Interviewer: The target is a protein with deaminated base DNA N-glycosylase activity, from unclassified Spounavirinae.

Target sequence: MSNMKRARYQRPDKRNLKPLEVRVKGNRLTLTLGADDPKHLNDEYADKVAKTIAKRKGFRKNRGRDSVKVFGQNYLAQRTYYYER

Starting nanobody, numbered sequentially: QVQLQESGGGLVQAGGSLRLSCVASGRITSSDLMVWFRQAPGKERKFVAAIGELGTLYAESVKGRFTISRDNAKNTVHLQMNSLKPEDTAVYYCHSRELSGGDGYWGKGTQVTVSS

A model of the two together, with the target as the first chain:
């Protein structure tokens, strides 16, 4: 029995995770995602969301990401991604 | 430097509505996140809603009831609060965050009290 209890698991596409800010400066894009659970930003799904947004804007080269930052105890969490054309 | 001032709090019955405003008296840019937090007596500040240039994020407890919006021409952020519940009772704080990771700025807060 390897199943996770579905009532406690939130499918990636249902997570409270949103793009909040983007800045384009020349060849570089900086993208910030927010979530109300830092674990949702420490997940491959968040990286995929960031990649999709960056690719749609013409930025294909992944140049890394910051660590997850959190604010407060029931928090706003954010993660910033860096891309180049 | 930025000073933030909240307004629009008050006493309201459960099921009612309030609209909070937060006016910035300094330079803020569209790249700054504007955030509402709330703090009930004896508890830590809790995230309510954030607005950035690309979009918004809400705490699950307020989704569908609260709406954050920004008027950049007036340096103002609003929080429209509908279907209020007693558990929404708190001091509501406006917060400005820079993408550069500084500590940001806080307002003095405005009291919201929801009676049952």
């Amino acid at each position: 029995m390897s199943n996770m209890k579905r009532a406690r698991y939130q499918r990636p596409d249902k997570r409270n995770l949103k793009p909040l800010e983007v800045r384009v400066k020349g060849n570089r894009l900086t993208l910030t995602l927010g979530a109300d659970d830092p674990k949702h930003l420490n997940d491959e799904y968040a990286d995929k969301v960031a990649k999709t947004i960056a690719k749609r804007k013409g930025f294909r080269k992944n140049r890394g990401r910051d660590s997850v930052k959190v604010f407060g105890q029931n928090y706003l969490a954010q993660r910033t991604y860096y891309y180049e054309r | 430097q930025v000073q933030l001032q909240e307004s629009g709090g008050g006493l309201v019955q459960a099921g009612g509505s309030l609209r909070l405003s937060c006016v910035a008296s300094g330079r803020i840019t569209s790249s700054d996140l504007m955030v509402w937090f709330r703090q009930a007596p004896g508890k830590e500040r809790k995230f309510v809603a954030a607005i950035g240039e690309l979009g918004t994020l809400y705490a699950e407890s307020v989704k569908g009831r609260f709406t954050i919006s920004r008027d950049n021409a007036k340096n103002t952020v609003h929080l429209q609060m509908n279907s209020l519940k007693p558990e929404d009772t708190a001091v509501y704080y406006c917060h400005s965050r820079e993408l550069s990771g500084g500590d940001g700025y806080w307002g003095k807060g405005t009291q919201v009290t929801v009676s049952s």

Designer: Every structure and effect here comes from computation, not measurement.

Interviewer: What's the verdict on p.Thr29Asp/p.Leu54Lys?

Designer: Unfavourable, with weaker predicted binding and no reliable pose. Binder position 29 has no steady contact, but Leu54 in CDR2 lies against the target's strand from Pro19 to Val22, hydrogen-bonding backbone to backbone with Leu20. A charged lysine may suit that largely nonpolar patch poorly.

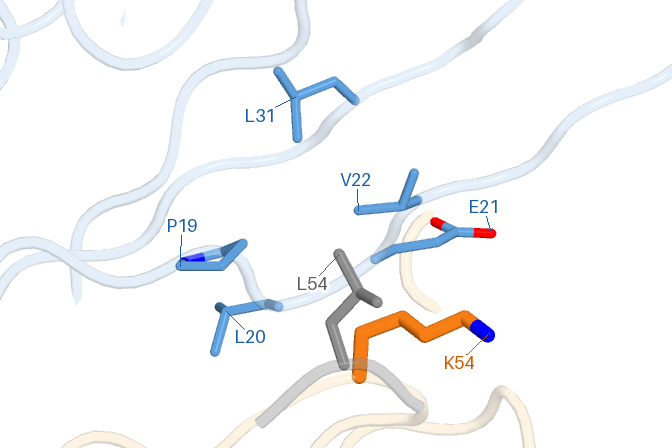
Binder p.Leu54Lys beside target Pro19 to Val22, with the old side chain gray, the new one orange and target residues blue. The close-ups each come from a single predicted structure, whose polar contacts are dashed; the description keeps to bonds found in a majority of the models.

Interviewer: Does p.Leu57Phe/p.Arg97Gln undermine what the incumbent, still the starting design, does well?

Designer: Yes, severely, in the prediction. The binder's Leu57 in CDR2 touches target Asn16, Lys18, Gly34 and Ala35, while its Arg97 in CDR3 rests on target Phe71. The variant can't be placed confidently, so neither mutation can be singled out.

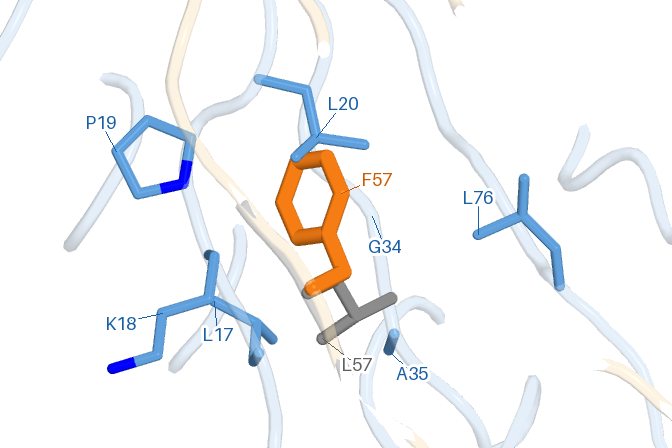
Binder p.Leu57Phe overlaid on the incumbent's pose, near target Lys18, Gly34 and Ala35.

Interviewer: Which way does affinity move with p.Ser30His/p.Glu53Lys/p.Leu54Tyr/p.Gly55Ile?

Designer: Sharply downward, as modelled, with no dependable pose. Lysine removes a repulsion between binder Glu53 and target Glu21, but binder positions 53 and 54 both pair with the backbone of target Leu20. Rebuilding three consecutive residues may disturb that pairing.

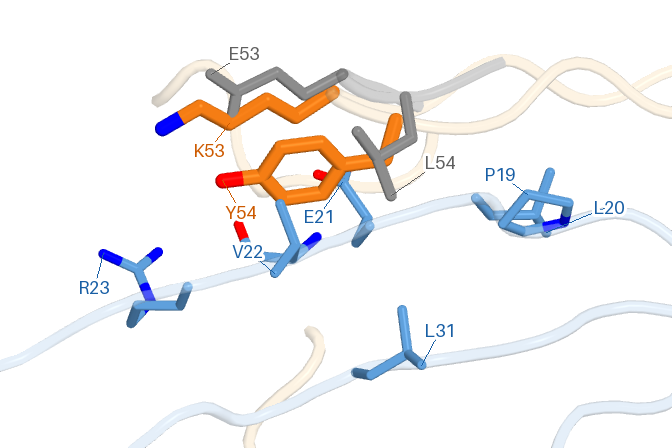
Binder p.Leu54Tyr/p.Glu53Lys overlaid on the incumbent's pose, along target Pro19 to Arg23.

Interviewer: Does p.Asp32Asn/p.Leu33Ser/p.Leu54Ile/p.Leu57Thr compromise binding?

Designer: Yes, heavily, by prediction, and the pose is uncertain. Three contacting binder leucines go at once, including Leu33 in CDR1, which covers target Leu20. Serine and threonine offer less hydrophobic surface, which plausibly costs packing.

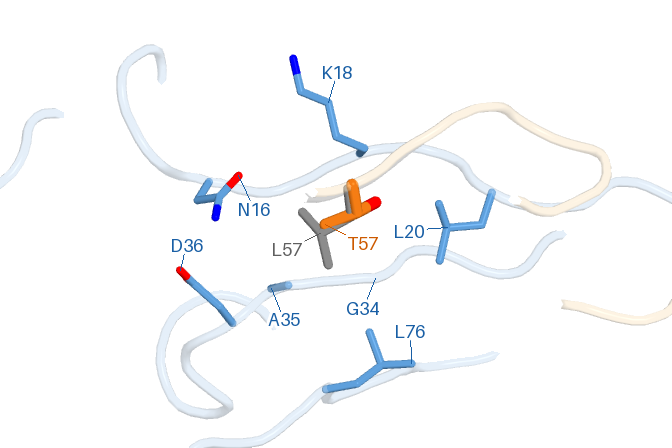
Binder p.Leu57Thr overlaid on the incumbent's pose, near target Asn16, Lys18 and Ala35.

Interviewer: In the next round, how does p.Leu57Phe/p.Gly102Pro fare?

Designer: Very unfavourably, with much weaker computed binding and no trustworthy placement. The binder's Gly102 has no stable contact, though proline could constrain CDR3. The larger ring at 57 might also fit poorly in this setting.

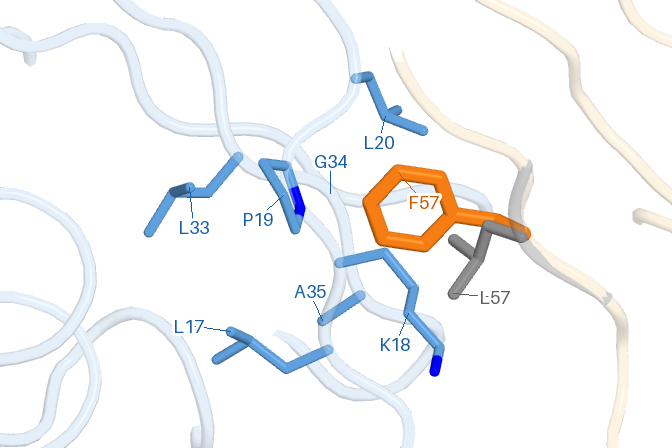
Binder p.Leu57Phe overlaid on the incumbent's pose, near target Leu17 to Leu20 and Gly34.

Interviewer: Does p.Ser31Gly/p.Leu99Glu undermine the incumbent's hold?

Designer: No, it's predicted to keep pace. The binder loses Ser31's hydrogen bond to target Arg23 and Leu99's packing against target Glu21 and Thr32. In exchange, its Glu99 forms a salt bridge with Arg23, and its Arg97 leaves target Phe71 for a salt bridge with Glu21. The trades seem to cancel, and the incumbent stays.

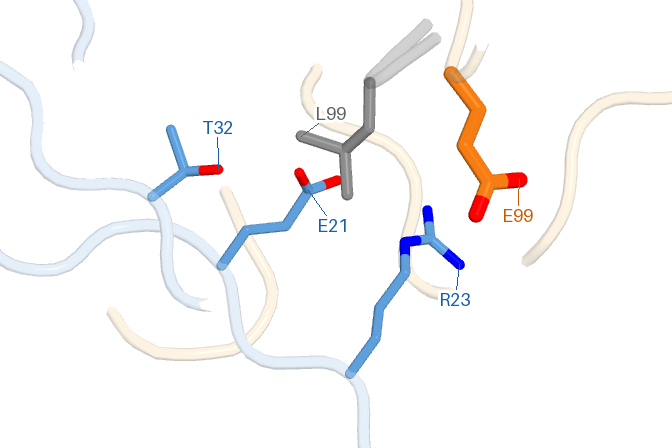
Binder p.Leu99Glu with target Glu21, Arg23 and Thr32.

Interviewer: Where does affinity go with p.Glu53Arg/p.Leu57Phe?

Designer: Far downward, in the model. Arginine at binder position 53 should complement target Glu21, but no credible pose emerges to show that. Opposite charge evidently isn't enough alongside this change at 57.

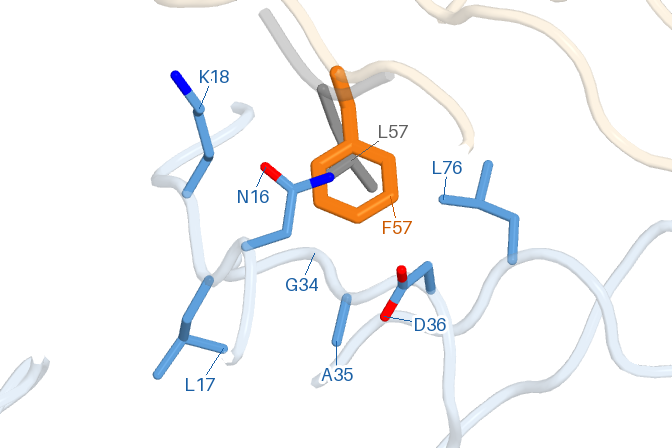
Binder p.Leu57Phe near target Asn16, Lys18, Gly34 and Ala35.

Interviewer: Is binding compromised by p.Ala50Gly/p.Glu53Tyr/p.Tyr58Lys/p.Gly101Lys?

Designer: Yes, predicted binding falls steeply and the placement is unreliable. Binder Ala50 only grazes target Leu76, Gly101 makes no lasting contact, and Glu53 and Tyr58 hydrogen-bond through backbone. Those contacts don't explain the loss, though altered loop shape might.

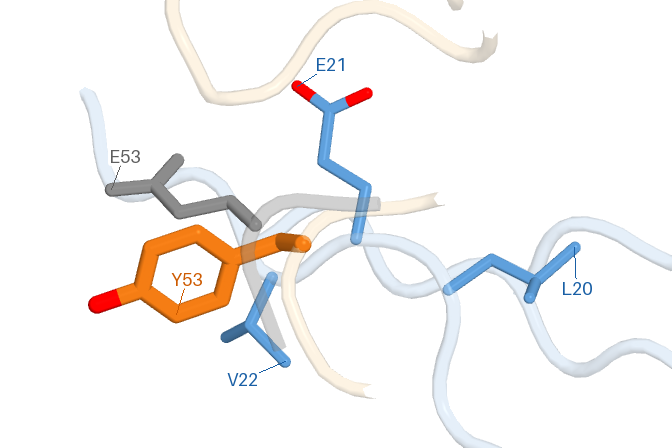
Binder p.Glu53Tyr beside target Leu20, Glu21 and Val22.

Interviewer: What's the verdict on p.Glu53His/p.Arg97Gln?

Designer: Favourable: predicted binding improves, and this becomes the incumbent. Binder His53 keeps the backbone bonds but replaces repulsion from target Glu21 with packing and another hydrogen bond. Binder Gln97 stays on target Phe71 and gains a hydrogen bond to Gln78, while binder Leu99 moves from target Thr32 to Arg23. Both mutations offer polar partners without a fixed charge, and either could be responsible.

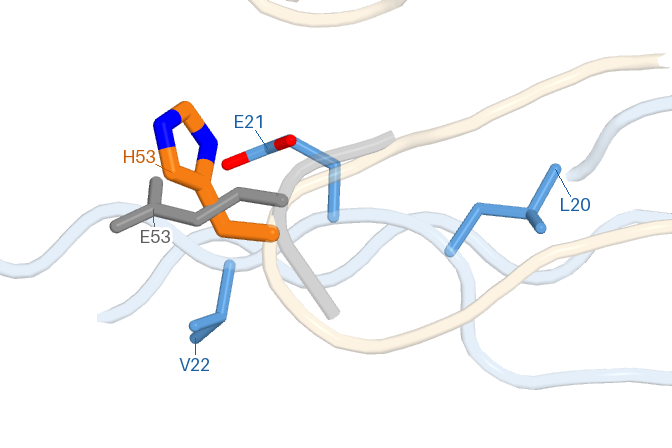
Binder p.Glu53His beside target Leu20, Glu21 and Val22.

Interviewer: Does p.Leu54Phe/p.Leu57Tyr/p.Leu99Phe/p.Gly101Pro undermine that new incumbent?

Designer: Yes, greatly, as computed, leaving no convincing pose. Three binder leucines that touch the target become aromatic, and proline stiffens CDR3 near target Lys69. The combined bulk may be more than this surface accommodates.

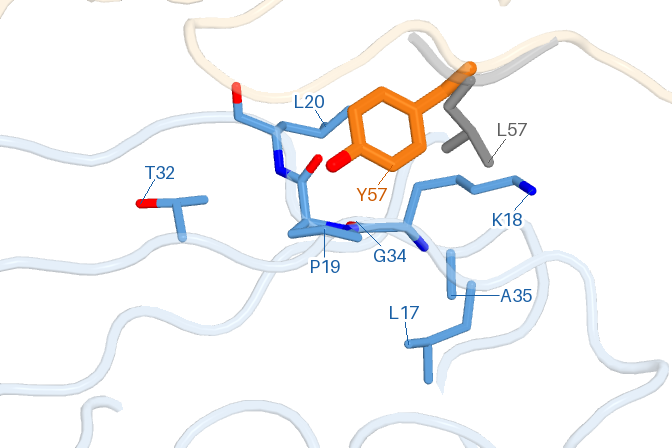
Binder p.Leu57Tyr overlaid on the incumbent's pose, near target Lys18, Leu20 and Gly34.

Interviewer: Which direction does affinity take with p.Asp32Asn/p.Leu54Val/p.Gly55Tyr/p.Leu57Phe?

Designer: It's expected to drop a long way, and the pose is unresolved. Valine shortens the binder's reach from position 54 along the target strand, while tyrosine fills position 55, where glycine just brushes target Pro19 and Leu20. Either could unsettle CDR2.

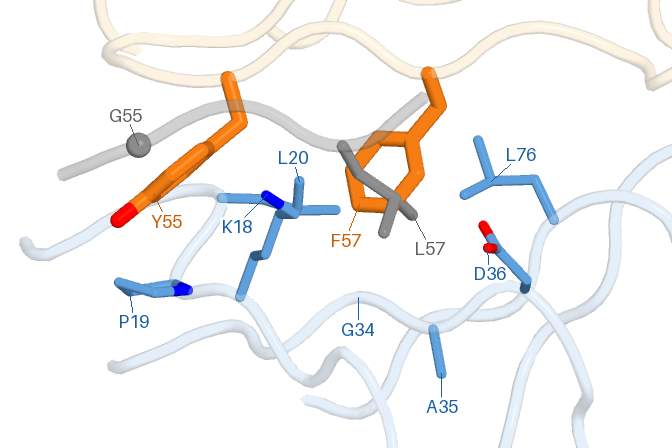
Binder p.Leu57Phe/p.Gly55Tyr near target Lys18, Pro19 and Leu20.

Interviewer: Does p.Leu57Phe/p.Ser100Arg compromise binding relative to the incumbent?

Designer: Yes, it's modelled as weaker, despite new contacts. Binder Phe57 keeps leucine's partners and adds target Leu20 and Leu76. Where serine had no steady partner, binder Arg100 forms a salt bridge with target Glu21 and a hydrogen bond to Thr32, but sits near the positive Arg23. The pose shifts: binder Val35 and Phe47 lose target Leu76, and binder Phe37 trades target Phe71 for Tyr75. That rearrangement may outweigh the gains.

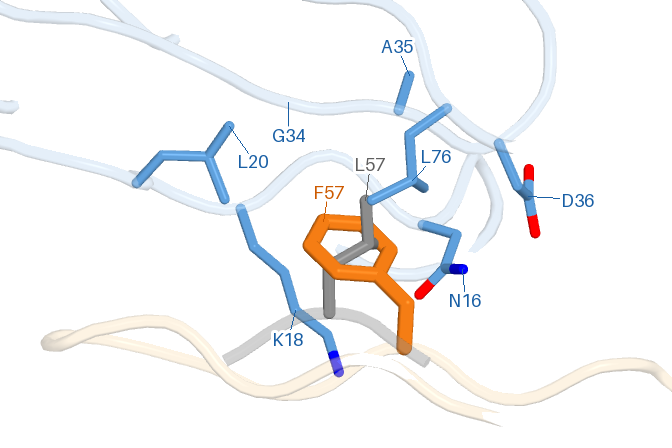
Binder p.Leu57Phe among target Lys18, Leu20, Gly34 and Leu76.

Interviewer: What's the call on p.His53Glu/p.Gly55Phe?

Designer: Strongly unfavourable for predicted binding, with no secure pose. Binder position 53 again puts an acid beside target Glu21. The starting design tolerates that, so I suspect the ring at 55 also crowds target Pro19 and Leu20.

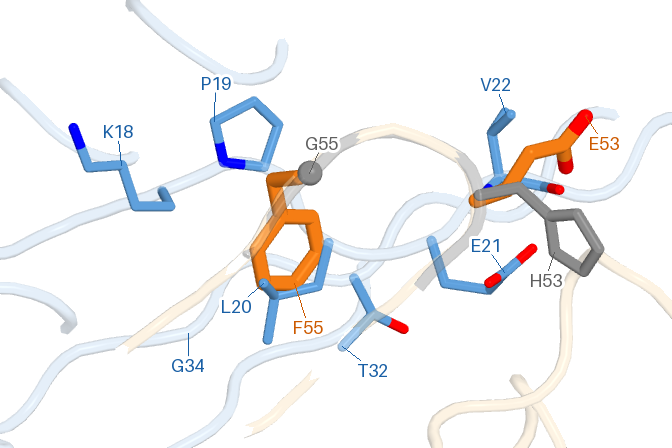
Binder p.Gly55Phe/p.His53Glu overlaid on the incumbent's pose, along target Lys18 to Val22.

Interviewer: Does p.Val35Leu/p.Leu57Tyr undermine the existing fit?

Designer: Yes, the predicted loss is large and the placement doubtful. Binder Val35 already meets target Leu76, and binder Leu57 lies against target Gly34 and Ala35. Enlarging both could push the surfaces apart.

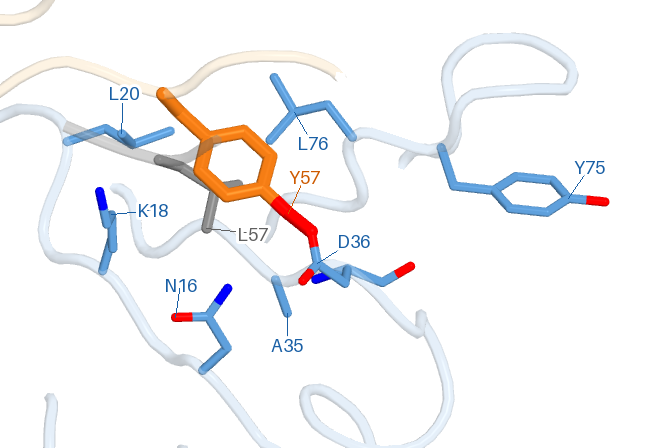
Binder p.Leu57Tyr near target Asn16, Lys18, Ala35 and Leu76.

Interviewer: How does affinity move with p.Thr29Glu/p.Asp32His/p.His53Glu/p.Gln97Tyr?

Designer: Downward, by prediction. Binder Glu53 keeps its backbone bonds but swaps histidine's side-chain contacts with target Glu21 for repulsion. Binder Tyr97 touches target Phe71 and Gln78 without glutamine's hydrogen bond, and binder Leu99 loses target Arg23. The CDR1 mutations make little contact, so this suggests, without proving, that the polar partners at 53 and 97 matter.

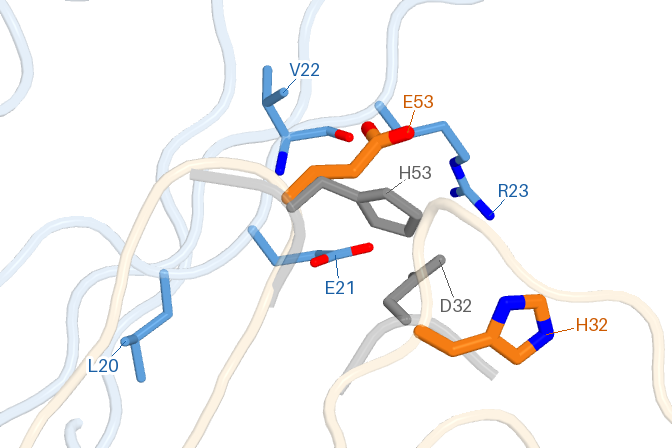
Binder p.His53Glu/p.Asp32His beside target Leu20 to Arg23.

Interviewer: Does p.Ser30Glu/p.Gly52Val/p.Gly55Ser/p.Tyr58Arg compromise binding?

Designer: Yes, the computed drop is large, with no believable pose. The binder's Gly52 skims target Leu20 and Glu21, so branched valine may not fit there. Binder Tyr58, whose backbone bonds to target Asn16, changes too, and the blame can't be apportioned.

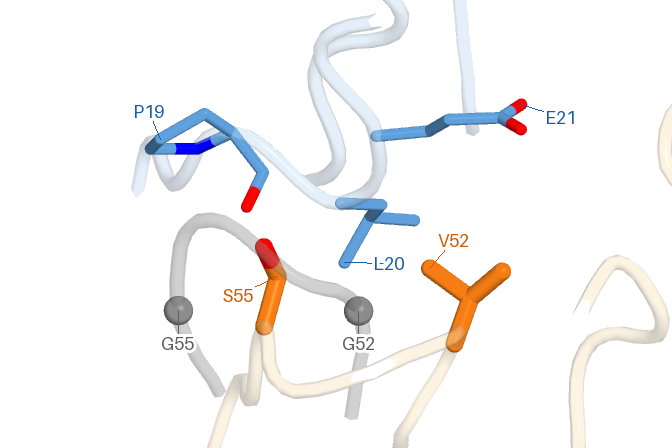
Binder p.Gly55Ser/p.Gly52Val beside target Pro19, Leu20 and Glu21.

Interviewer: What's the verdict on p.Asp32Ser/p.Leu33Pro/p.Gly52Arg/p.Tyr58Phe?

Designer: Very unfavourable: predicted binding is much weaker and the pose indeterminate. Proline removes the binder leucine that meets target Leu20 and may distort the backbone. Arginine at binder position 52 puts a long, charged chain where space is probably scarce.

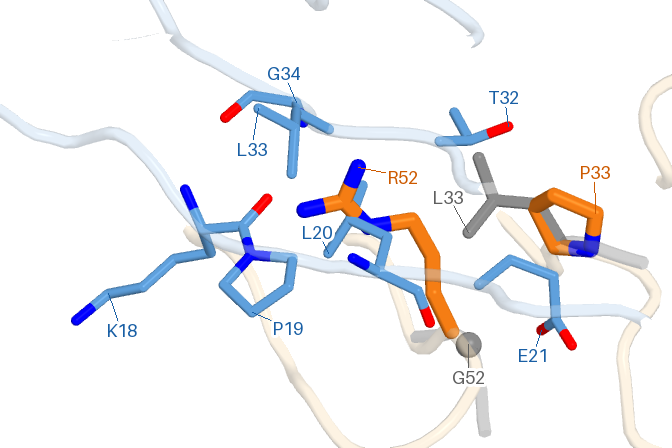
Binder p.Gly52Arg/p.Leu33Pro overlaid on the incumbent's pose, near target Leu20, Glu21 and Thr32.

Interviewer: Does p.Gly52Ala/p.Gly55Ser/p.Leu57Phe/p.Ser100Arg undermine what the incumbent does well?

Designer: No, it builds on it, with a large predicted gain, and takes over as incumbent. Where the binder's glycines hardly made contact, Ala52 packs against target Leu20, and Ser55 meets target Lys18 and hydrogen-bonds to Pro19's backbone. Binder Phe57 spans target Lys18, Leu20, Gly34 and Leu76. Binder Arg100 pairs with target Glu21 and reaches Thr32, Gln78 and Thr80, though Arg23 remains close. The pose shifts, bringing binder Ser30 and Ser31 into hydrogen bonds with Glu21, while binder Leu33 leaves target Leu20 and binder Val35 leaves Leu76.

The mutations at 57 and 100 lose on their own in round twelve, so adding Ala52 and Ser55 makes the difference, perhaps by seating CDR2 more snugly. Their separate shares are unknown.

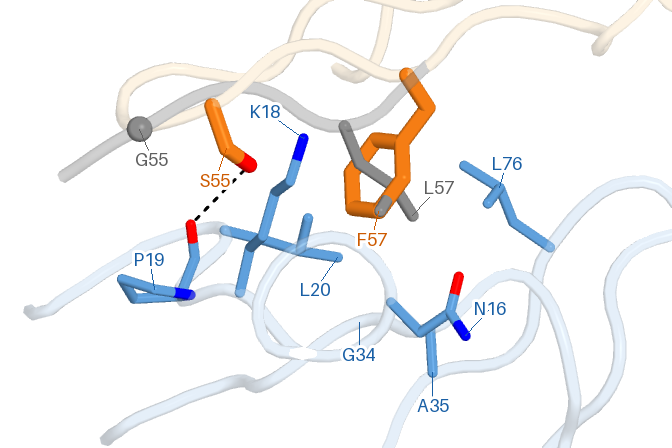
Binder p.Leu57Phe/p.Gly55Ser near target Lys18, Pro19, Leu20 and Leu76.

Interviewer: Which design is best overall?

Designer: That one, carrying p.Gly52Ala/p.Glu53His/p.Gly55Ser/p.Leu57Phe/p.Arg97Gln/p.Ser100Arg. It's predicted to bind far better than the start, with a confidently modelled interface.

Final sequence: QVQLQESGGGLVQAGGSLRLSCVASGRITSSDLMVWFRQAPGKERKFVAAIAHLSTFYAESVKGRFTISRDNAKNTVHLQMNSLKPEDTAVYYCHSQELRGGDGYWGKGTQVTVSS

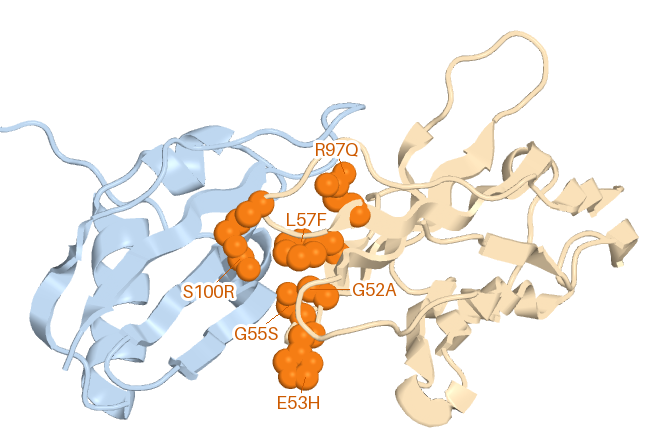
The whole final complex, with the target pale blue, the binder pale orange and side chains that differ from the start as orange spheres.

Interviewer: So what does this target want from a binder?

Designer: The predictions favor a CDR2 fitted closely to the target strand from Lys18 to Val22, with binder positions 53 and 54 bonding to Leu20's backbone. On the binder, that means leucine at 54, histidine rather than an acid at 53, and small side chains at 52 and 55. Phenylalanine at 57 and arginine at 100 pay off only in the design that also has Ala52 and Ser55.

The target's Glu21 suits hydrogen-bond donors and a positive partner, supplied by binder Ser30, Ser31 and Arg100. Its Phe71 and Tyr75 take hydrophobic packing from binder Leu33, Val35, Phe37 and Phe47, with Gln97 also against Phe71.

The predictions argue against bulk at binder positions 52 and 55, tyrosine at 57, new prolines in the loops and replacing Leu54, although each of those appears only alongside other mutations.